# Substitutions in a minibinder against an OmpR/PhoB-type domain-containing protein

This site mixes exposed hydrophobic side chains with many arginines and stretches of loop backbone, so a binder must cover nonpolar surface without stranding the polar groups beside it. The target is an OmpR/PhoB-type domain-containing protein from Pirellulaceae, and the binder has 71 residues. Nothing here is measured: all structures and outcomes are predictions.

Target sequence: MAQRSILIIESARGPLQAVAQNLQQTGCQVYSAQDSRDGLQKAMEFVPDVVVLSRELNDDDALDLCRSIMRNVGGETAPAILIAPTGADLSGIDDPSHDSRLAESLALDLLAQCVKTLTFRARQTHDSQSVLECHGVRLDPRFAVAEMDGVRLELTPTEFRLLQALLSRPGHVLTRNELERATGPHGKANPSESASESASRTRRIDVHIKSIRSKLNHKSVLIETVRSVGYRFREPAWNINSTR

Starting binder: SFFFGGSLLPPPSFPLLAMMTDEEAEEEFEWEREEVAEGLKQLGYEPDLSDKVGDIYAEDRRDKLAEYKAQ

Structure prediction before any mutation:
């Protein structure tokens, strides 16, 4: 099983030792660096899943290090970068006793949980970009390639994302709103948006589905309309055979 | 997921982004910026820091797309 790897960048006396121990106890590979230069070098050498930066670096230094890591370590697989809260960041938790040790302990527990969550999600996102194939329709999201029975499909970016969403969950009905959100920045309703604008945005999904169906030719039937709800891609036949 | 705000899909690959217009790609990067910043705020990070991290993430995505297109 692939081990999660984490790089922690803090001074030798920094607050993240307990986080490092917690992560090691949960089976993570933890590397440590004591300053920005050492941190960048180790990030490039070990290519960790997550980099955690201590706030004891001033904000400008921490942000500059983030930029350097993103630029120099990986492309689409770049590590998730976190800037650890300090005791000062916990002032908003409303601790009337002003007990900085309790507030710091809570921040470290939250940070450890954030790192575990981000590490898990980074791995799942990478795996979920694998090739999708159902009924001879094939998509490779990493290269933006779509084929039907080995013949290239020429999809627009929006059409590609919609077909990707449908193929990611064959047999599942995706609502027009879910499909709209899959197309990116227009998927989230603007709070000031009128009902007319919302309806128009949703109806554009129907236009895109019609275009995809046209490009699928004889396989257009694989995208099924579920009246008043949305669309689904037909599930593999073996899923249907499990009934009794 | 907290980084994708209920989106079913990860961010688009650079080949797919390269098929977009400049306006479409910029809208995507603004969406990604917001998702990162809001995800961090939900985890308890300070709002100004969360916003700055979102900005850095989106800026890096823009730069990498430009590099991809220049190849």
């Amino acid at each position: 099983m692939a081990q999660r790897s984490i790089l922690i960048i803090e001074s030798a006396r920094g607050p993240l030792q307990a986080v490092a121990q917690n992560l090691q106890q949960t089976g993570c590979q933890v590397y440590s660096a004591q300053d920005s230069r050492d941190g960048l070098q180790k990030a490039m050498e070990f290519v960790p899943d997550v980099v955690v930066l201590s706030r004891e670096l001033n904000d400008d230094d921490a942000l500059d290090l983030c930029r350097s890591i993103m630029r120099n370590v990986g492309g689409e697989t770049a590590p998730a970068i976190l800037i650890a809260p300090t005791g000062a960041d916990l002032s908003g938790i409303d601790d009337p006793s002003h007990d900085s040790r309790l507030a710091e302990s809570l921040a470290l527990d939250l940070l450890a949980q954030c790192v575990k969550t981000l590490t898990f999600r980074a791995r799942q996102t990478h795996d979920s970009q694998s090739v999708l194939e159902c009924h001879g329709v094939r998509l490779d999201p990493r290269f933006a390639v779509a084929e039907m029975d080995g013949v290239r499909l020429e999809l627009t970016p929006t059409e590609f994302r919609l077909l990707q969403a449908l193929l990611s969950r064959p047999g599942h009905v995706l609502t027009r709103n879910e499909l709209e959100r899959a197309t990116g920045p227009h998927g989230k309703a603007n709070p000031s948006e009128s009902a007319s604008e919302s309806a128009s945005r949703t109806r554009r999904i129907d236009v895109h589905i019609k275009s995809i169906r046209s490009k699928l030719n004889h396989k257009s039937v694989l995208i099924e309309t579920v009246r008043s709800v949305g669309y689904r891609f037909r599930e593999p036949a073996w899923n249907i055979n499990s009934t009794r | 997921s907290f980084f994708f705000g209920g989106s079913l899909l990860p961010p688009p690959s650079f080949p797919l982004l390269a098929m977009m217009t400049d306006e479409e790609a910029e809208e995507e990067f603004e969406w990604e910026r917001e998702e990162v910043a809001e995800g961090l705020k939900q985890l308890g990070y300070e709002p100004d820091l969360s916003d700055k991290v979102g900005d850095i993430y989106a800026e890096d995505r823009r730069d990498k797309l430009a590099e991809y297109k220049a190849q």

Each step modifies the parent sequence, meaning the best design so far, and its substitutions are dropped unless stated otherwise. Substituted positions always belong to the binder.

## Step 1: S1N/L9M/K64L

S1 has no steady partner, L9 rests against target R161, Q164, A165 and A182, and K64 hydrogen-bonds to the backbone of target M70. The prediction is a setback. M9 keeps the same neighbours, but L64 loses contact and the binder shifts. Leucine's side chain cannot donate a hydrogen bond, which may contribute.

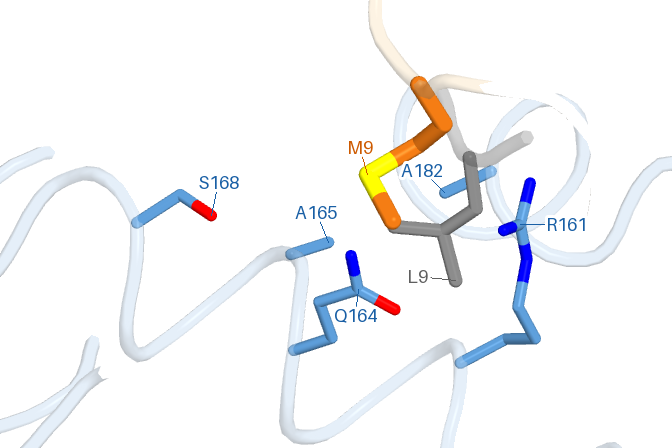
L9M, with the old side chain gray, the new one orange, and target R161, Q164, A165 and A182 blue. Here and below, any dashes link polar atoms that lie close in one sampled model; the text goes by what most predictions agree on, which may be fewer bonds.

## Step 2: P15A/E28Q/W31Y

P15 lies against target F143, E28 grazes target G184 and P185, and W31 covers target P185 and K188. Computationally, this variant binds favorably compared with the parent sequence, and replaces it. A15 keeps its partner, Q28 remains peripheral, and Y31 adds target G184. The smaller ring may fit this loop better, though no substitution is tested alone.

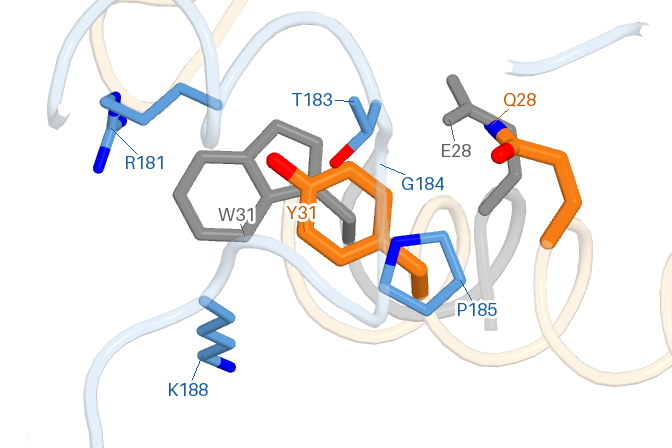
W31Y and E28Q beside target T183, G184, P185 and K188.

## Step 3: S13H/Y31L/K64E

S13 and K64 hydrogen-bond to the target backbone at P141 and M70 respectively, while Y31 covers target G184, P185 and K188. Predicted binding is far worse than that of the parent sequence. Both hydrogen bonds disappear, L31 misses target K188, and E64 pairs with target K116 in a shifted pose. The charge reversal may favor a poorer placement.

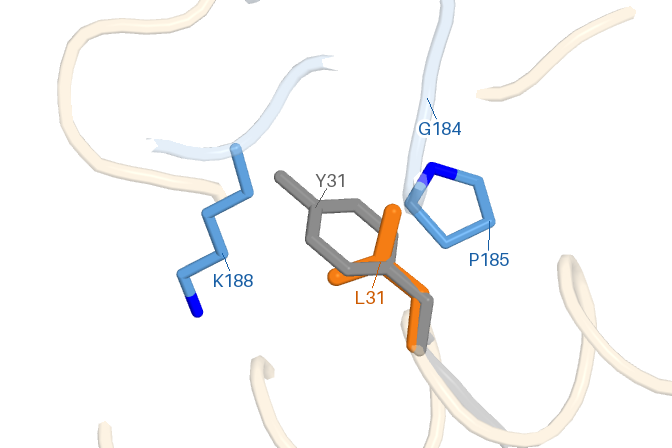
Y31L near target G184, P185 and K188, with the old binder overlaid on the new pose.

## Step 4: A15P/M19Q/D63E

A15 contacts target F143, M19 contacts target P157, and D63 forms a salt bridge with target R71. The variant shows a loss in computed affinity. P15 and E63 retain those partners, while Q19 only skims the surface. Looser packing at position 19 or the returning proline's rigidity could be responsible.

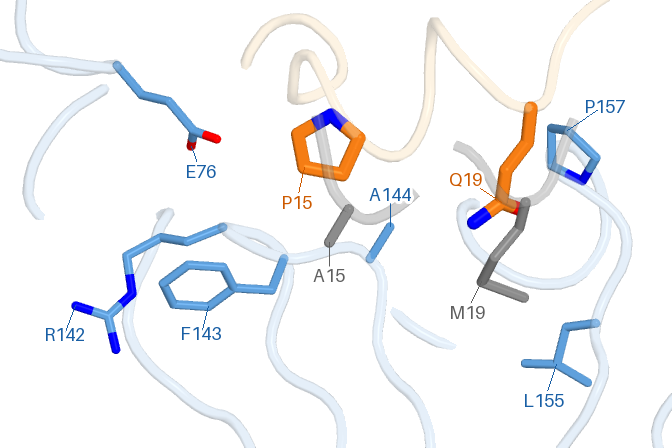
A15P and M19Q beside target F143, A144, L155 and P157.

## Step 5: S7A/L16S/K64R

S7 brushes target R181, L16 nestles among target A144, P157, F160 and R161, and K64 bonds to target M70's backbone. The combination appears highly detrimental to predicted binding. No reliable placement emerges, plausibly because serine is too small and polar for leucine's hydrophobic patch.

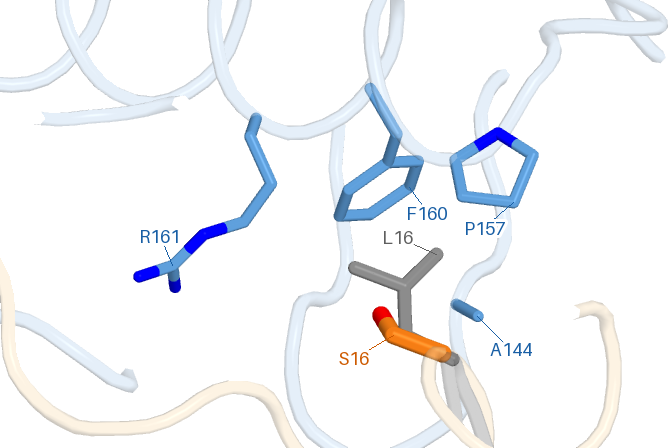
L16S among target A144, P157, F160 and R161, with the variant overlaid on the earlier pose.

## Step 6: L9W/P10N/L16V

L9 and L16 both contact target R161 and nearby residues, while P10 touches target T125 and bonds to that arginine through its backbone. With these substitutions, the design becomes a much weaker binder in the model. Its position is uncertain. Tryptophan may crowd one leucine site while valine underfills the other.

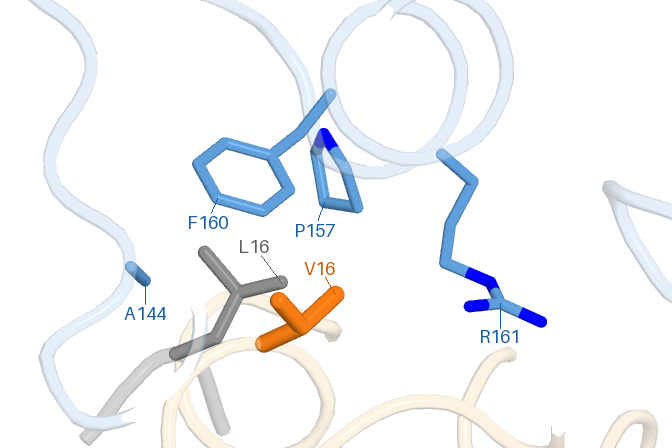
L16V among target A144, P157, F160 and R161.

## Step 7: E27H/E34Y/K64F

E27 leans on target P185, E34 pairs with target K188, and K64 bonds to target M70's backbone. The computed result is a setback. H27 keeps its partner, Y34 meets target A189, and F64 meets target G75. This packing probably fails to repay a lost salt bridge and hydrogen bond.

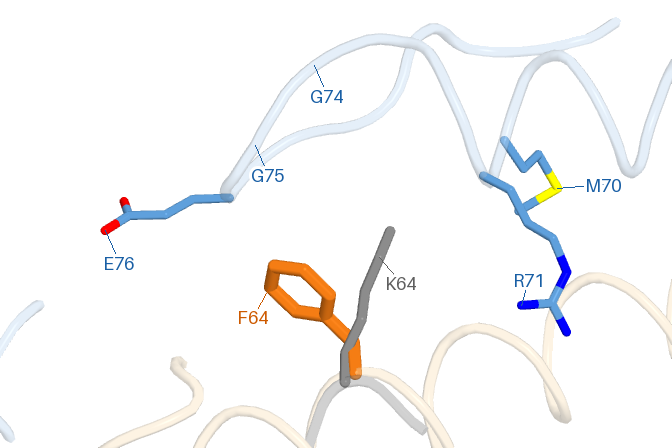
K64F beside target M70, G74 and G75.

## Step 8: F3Q/E27S/Y45F

F3 has no steady partner, E27 touches target P185, and Y45 lies against target I83 and bonds to its backbone. Computationally, the variant binds unfavorably compared with the parent sequence. The binder moves, and F45 meets target C28 instead. Removing the tyrosine hydroxyl plausibly releases a polar anchor.

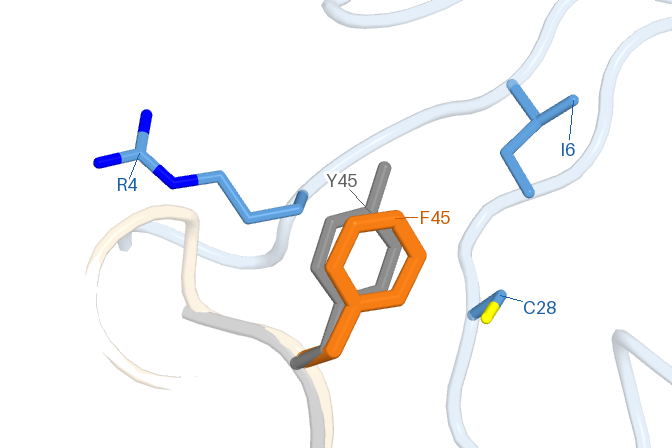
Y45F near target R4, I6 and C28, with the old binder overlaid on the new pose.

## Step 9: S13P/L16E/Q42E

S13 bonds to target P141's backbone, L16 occupies the patch around target F160, and Q42 makes no lasting contact. Expected binding is far worse than the parent's. The model settles on no dependable arrangement. Burying a charge at position 16 would be costly, and proline removes the serine hydroxyl.

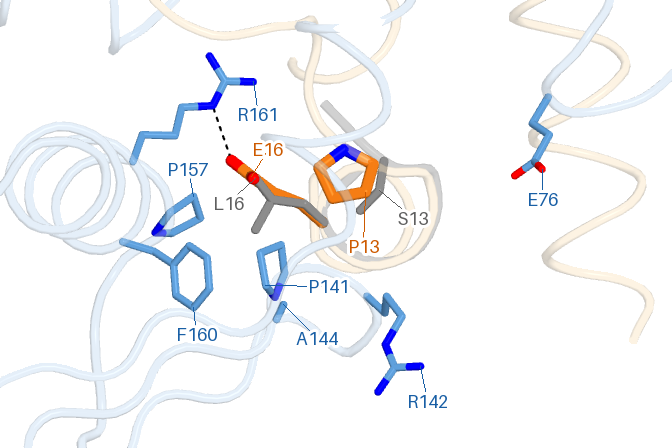
L16E and S13P near target P141, R142, P157 and F160.

## Step 10: L9A/M19R/E27K

L9 contacts target R161, Q164 and A165, M19 target P157, and E27 target P185. The variant suffers a large loss in predicted affinity. Its placement is unresolved, but alanine likely gives up packing while added positive charge may repel this basic surface.

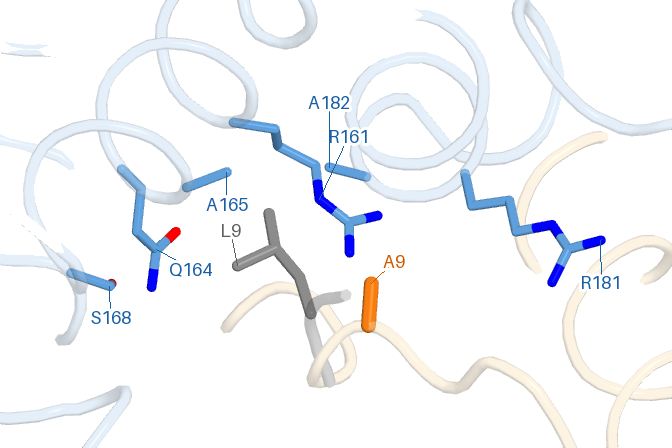
L9A beside target R161, Q164, A165 and A182.

## Step 11: G5Y/E27W/Q28L

G5 has no stable contact, E27 rests on target P185, and Q28 skims the same loop. The set appears strongly detrimental to modelled binding. Y5 stays unengaged, and L28 settles against target P185 as W27 draws away. These modest contact changes do not explain so large a loss.

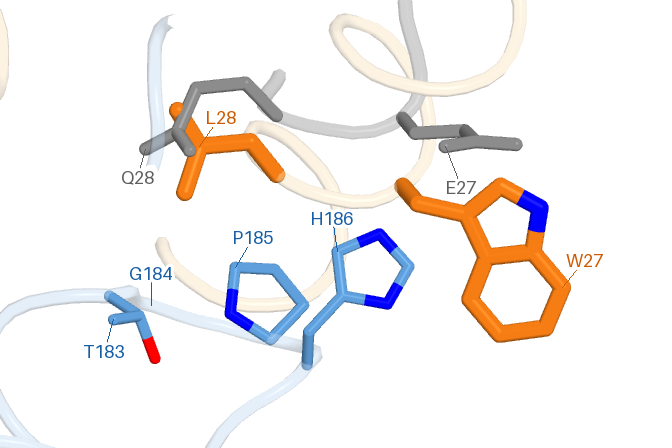
E27W and Q28L beside target G184, P185 and H186.

## Step 12: L8P/M19Q/Y45Q

L8 touches target L174, M19 touches target P157, and Y45 bonds to target I83's backbone. Once these substitutions are introduced, the design is predicted to bind more tightly and becomes the parent sequence.

P8 sits against target R181 and A182, and binder S7 gains a hydrogen bond to that arginine's backbone, suggesting that proline organizes the loop. Q45 preserves the bond to target I83 without a ring. Q19 bonds to target A144's backbone, which it does not do in step 4, so its value probably depends on the surrounding sequence. The three share the credit.

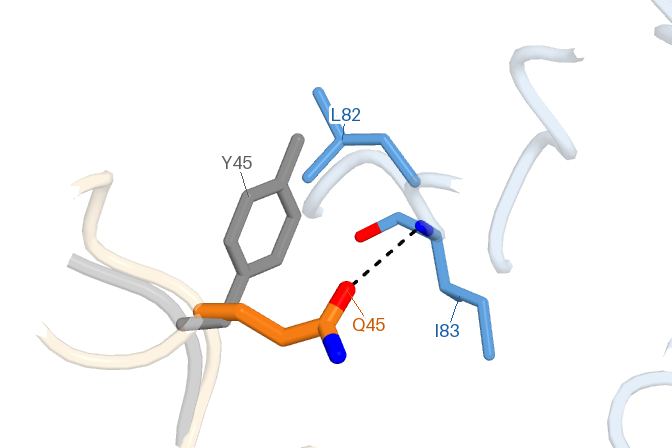
Y45Q beside target L82 and I83, with the old binder overlaid on the new pose.

## Step 13: S7E/L9T/E27F

S7 bonds to target R181's backbone, L9 fills the site around target A165, and E27 grazes target P185 and H186. In prediction, this is a setback. F27 gains packing, but E7 and T9 largely disengage, and binder P8 loses its contacts as the pose shifts. These neighbouring loop residues seem to support one another.

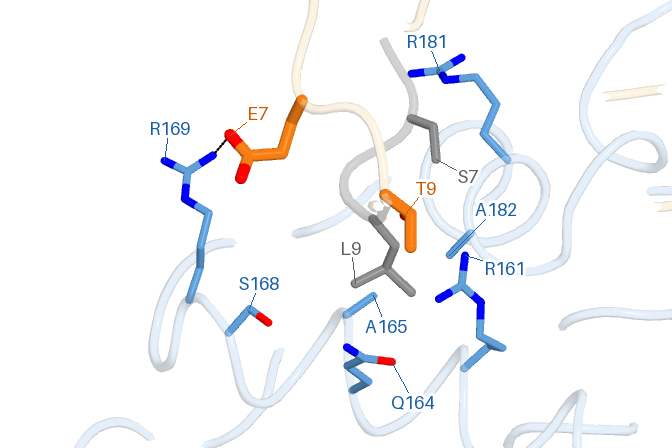
L9T and S7E near target R161, A165, R181 and A182.

## Step 14: P8Y/L49I/I56E

P8 contacts target R181 and A182, L49 target L63 and I83, and I56 target L63 and R67. Computed binding compares very unfavorably with that of the parent sequence. The binder shifts and all three positions lose steady contact. A looser loop and a charge facing target L63 are both plausible causes.

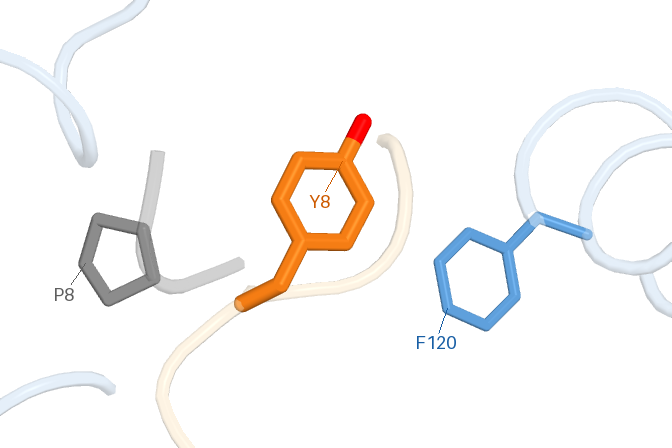
P8Y near target F120, with the old binder overlaid on the new pose.

## Step 15: F2I/S7N/F14Y

F2 lies on target A80 and L118, S7 bonds to target R181's backbone, and F14 holds target E76 through packing and a backbone hydrogen bond. Predicted binding is on par with that of the parent sequence, which is retained. N7 preserves its bond, while I2 and Y14 make only glancing contact. A new salt bridge from binder E46 to target R55 may compensate.

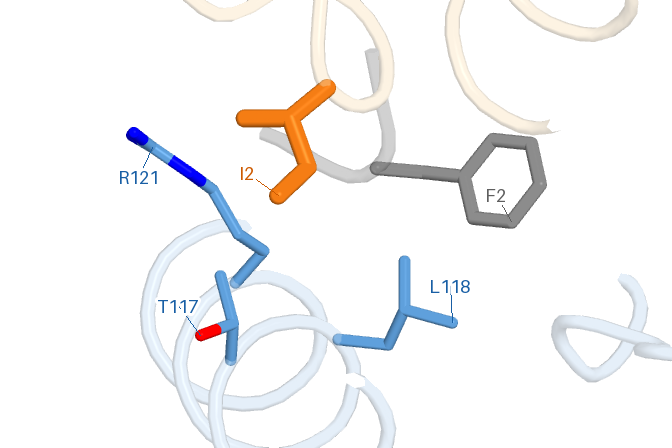
F2I near target T117, L118 and R121, with the old binder overlaid on the new pose.

## Step 16: S7E/P10W/P11D

S7 bonds to target R181's backbone, P10 engages target T125, S128 and R161, and P11 brushes target Q129 and R161. Modelled affinity falls sharply. W10 keeps the backbone bond to target R161 and E7 reaches target E178, but binder residues 6 to 8 release target R181 and A182. Replacing two prolines probably disturbs the loop's shape.

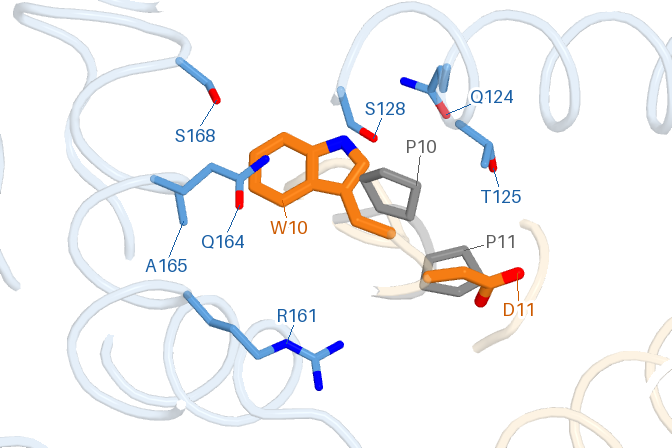
P10W and P11D near target T125, S128, R161 and S168.

## Step 17: Q19M/I56Y/K64E

Q19 bonds to the target backbone at A144 and K64 at M70 and G74, while I56 contacts target L63 and R67. The combination appears very harmful to predicted binding. In a shifted pose, M19 returns to target P157, Y56 meets target A112, and E64 grazes target K116. Added bulk and reversed charge may displace the binder's third helix.

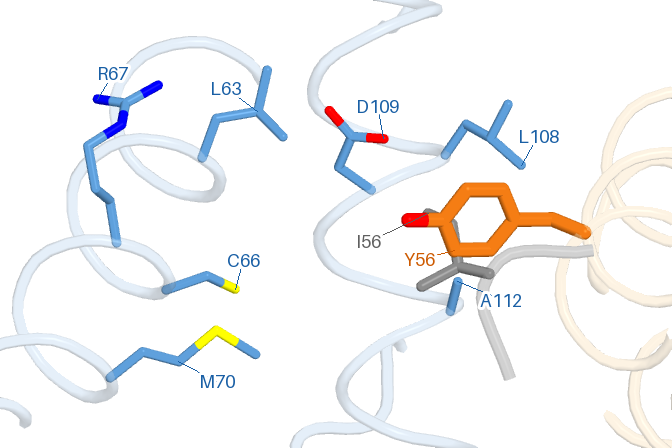
I56Y with target L63, R67, M70 and A112.

## The resulting design

The best design comes from step 12 and carries L8P/P15A/M19Q/E28Q/W31Y/Y45Q. It is predicted to bind far better than the starting binder, with a confidently modelled interface.

Final binder: SFFFGGSPLPPPSFALLAQMTDEEAEEQFEYEREEVAEGLKQLGQEPDLSDKVGDIYAEDRRDKLAEYKAQ

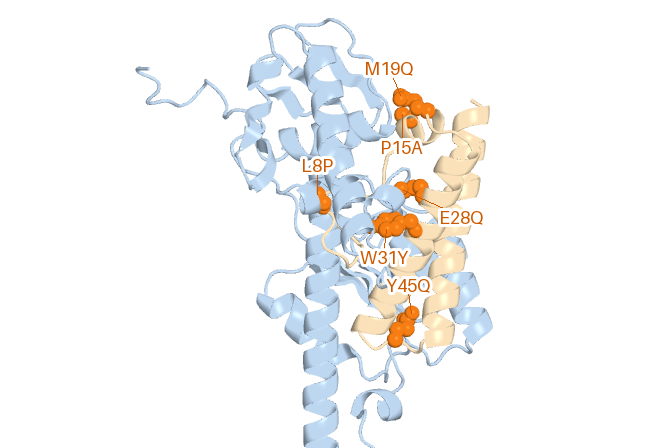
The final complex, with the target pale blue, the binder pale orange, and side chains that differ from the start as orange spheres.

## What this target wants

Because substitutions come in groups, preferences at single positions are inferences. The predictions favor leucines at binder positions 9 and 16, packed around target R161, and a proline-rich loop that sets P8 against target R181 and A182. Aliphatic L49 and I56 suit the patch at target L63, while tyrosine at 31 and an acid at 34 suit target K188 and its loop.

They also favor side chains that hydrogen-bond to target backbone: serine or asparagine at binder position 7, serine at 13, glutamine at 19 and 45, and lysine at 64. They disfavor variants that shrink either central leucine, put charge at 16 or 56, replace the loop prolines with bulky rings, or reverse the charge at 64.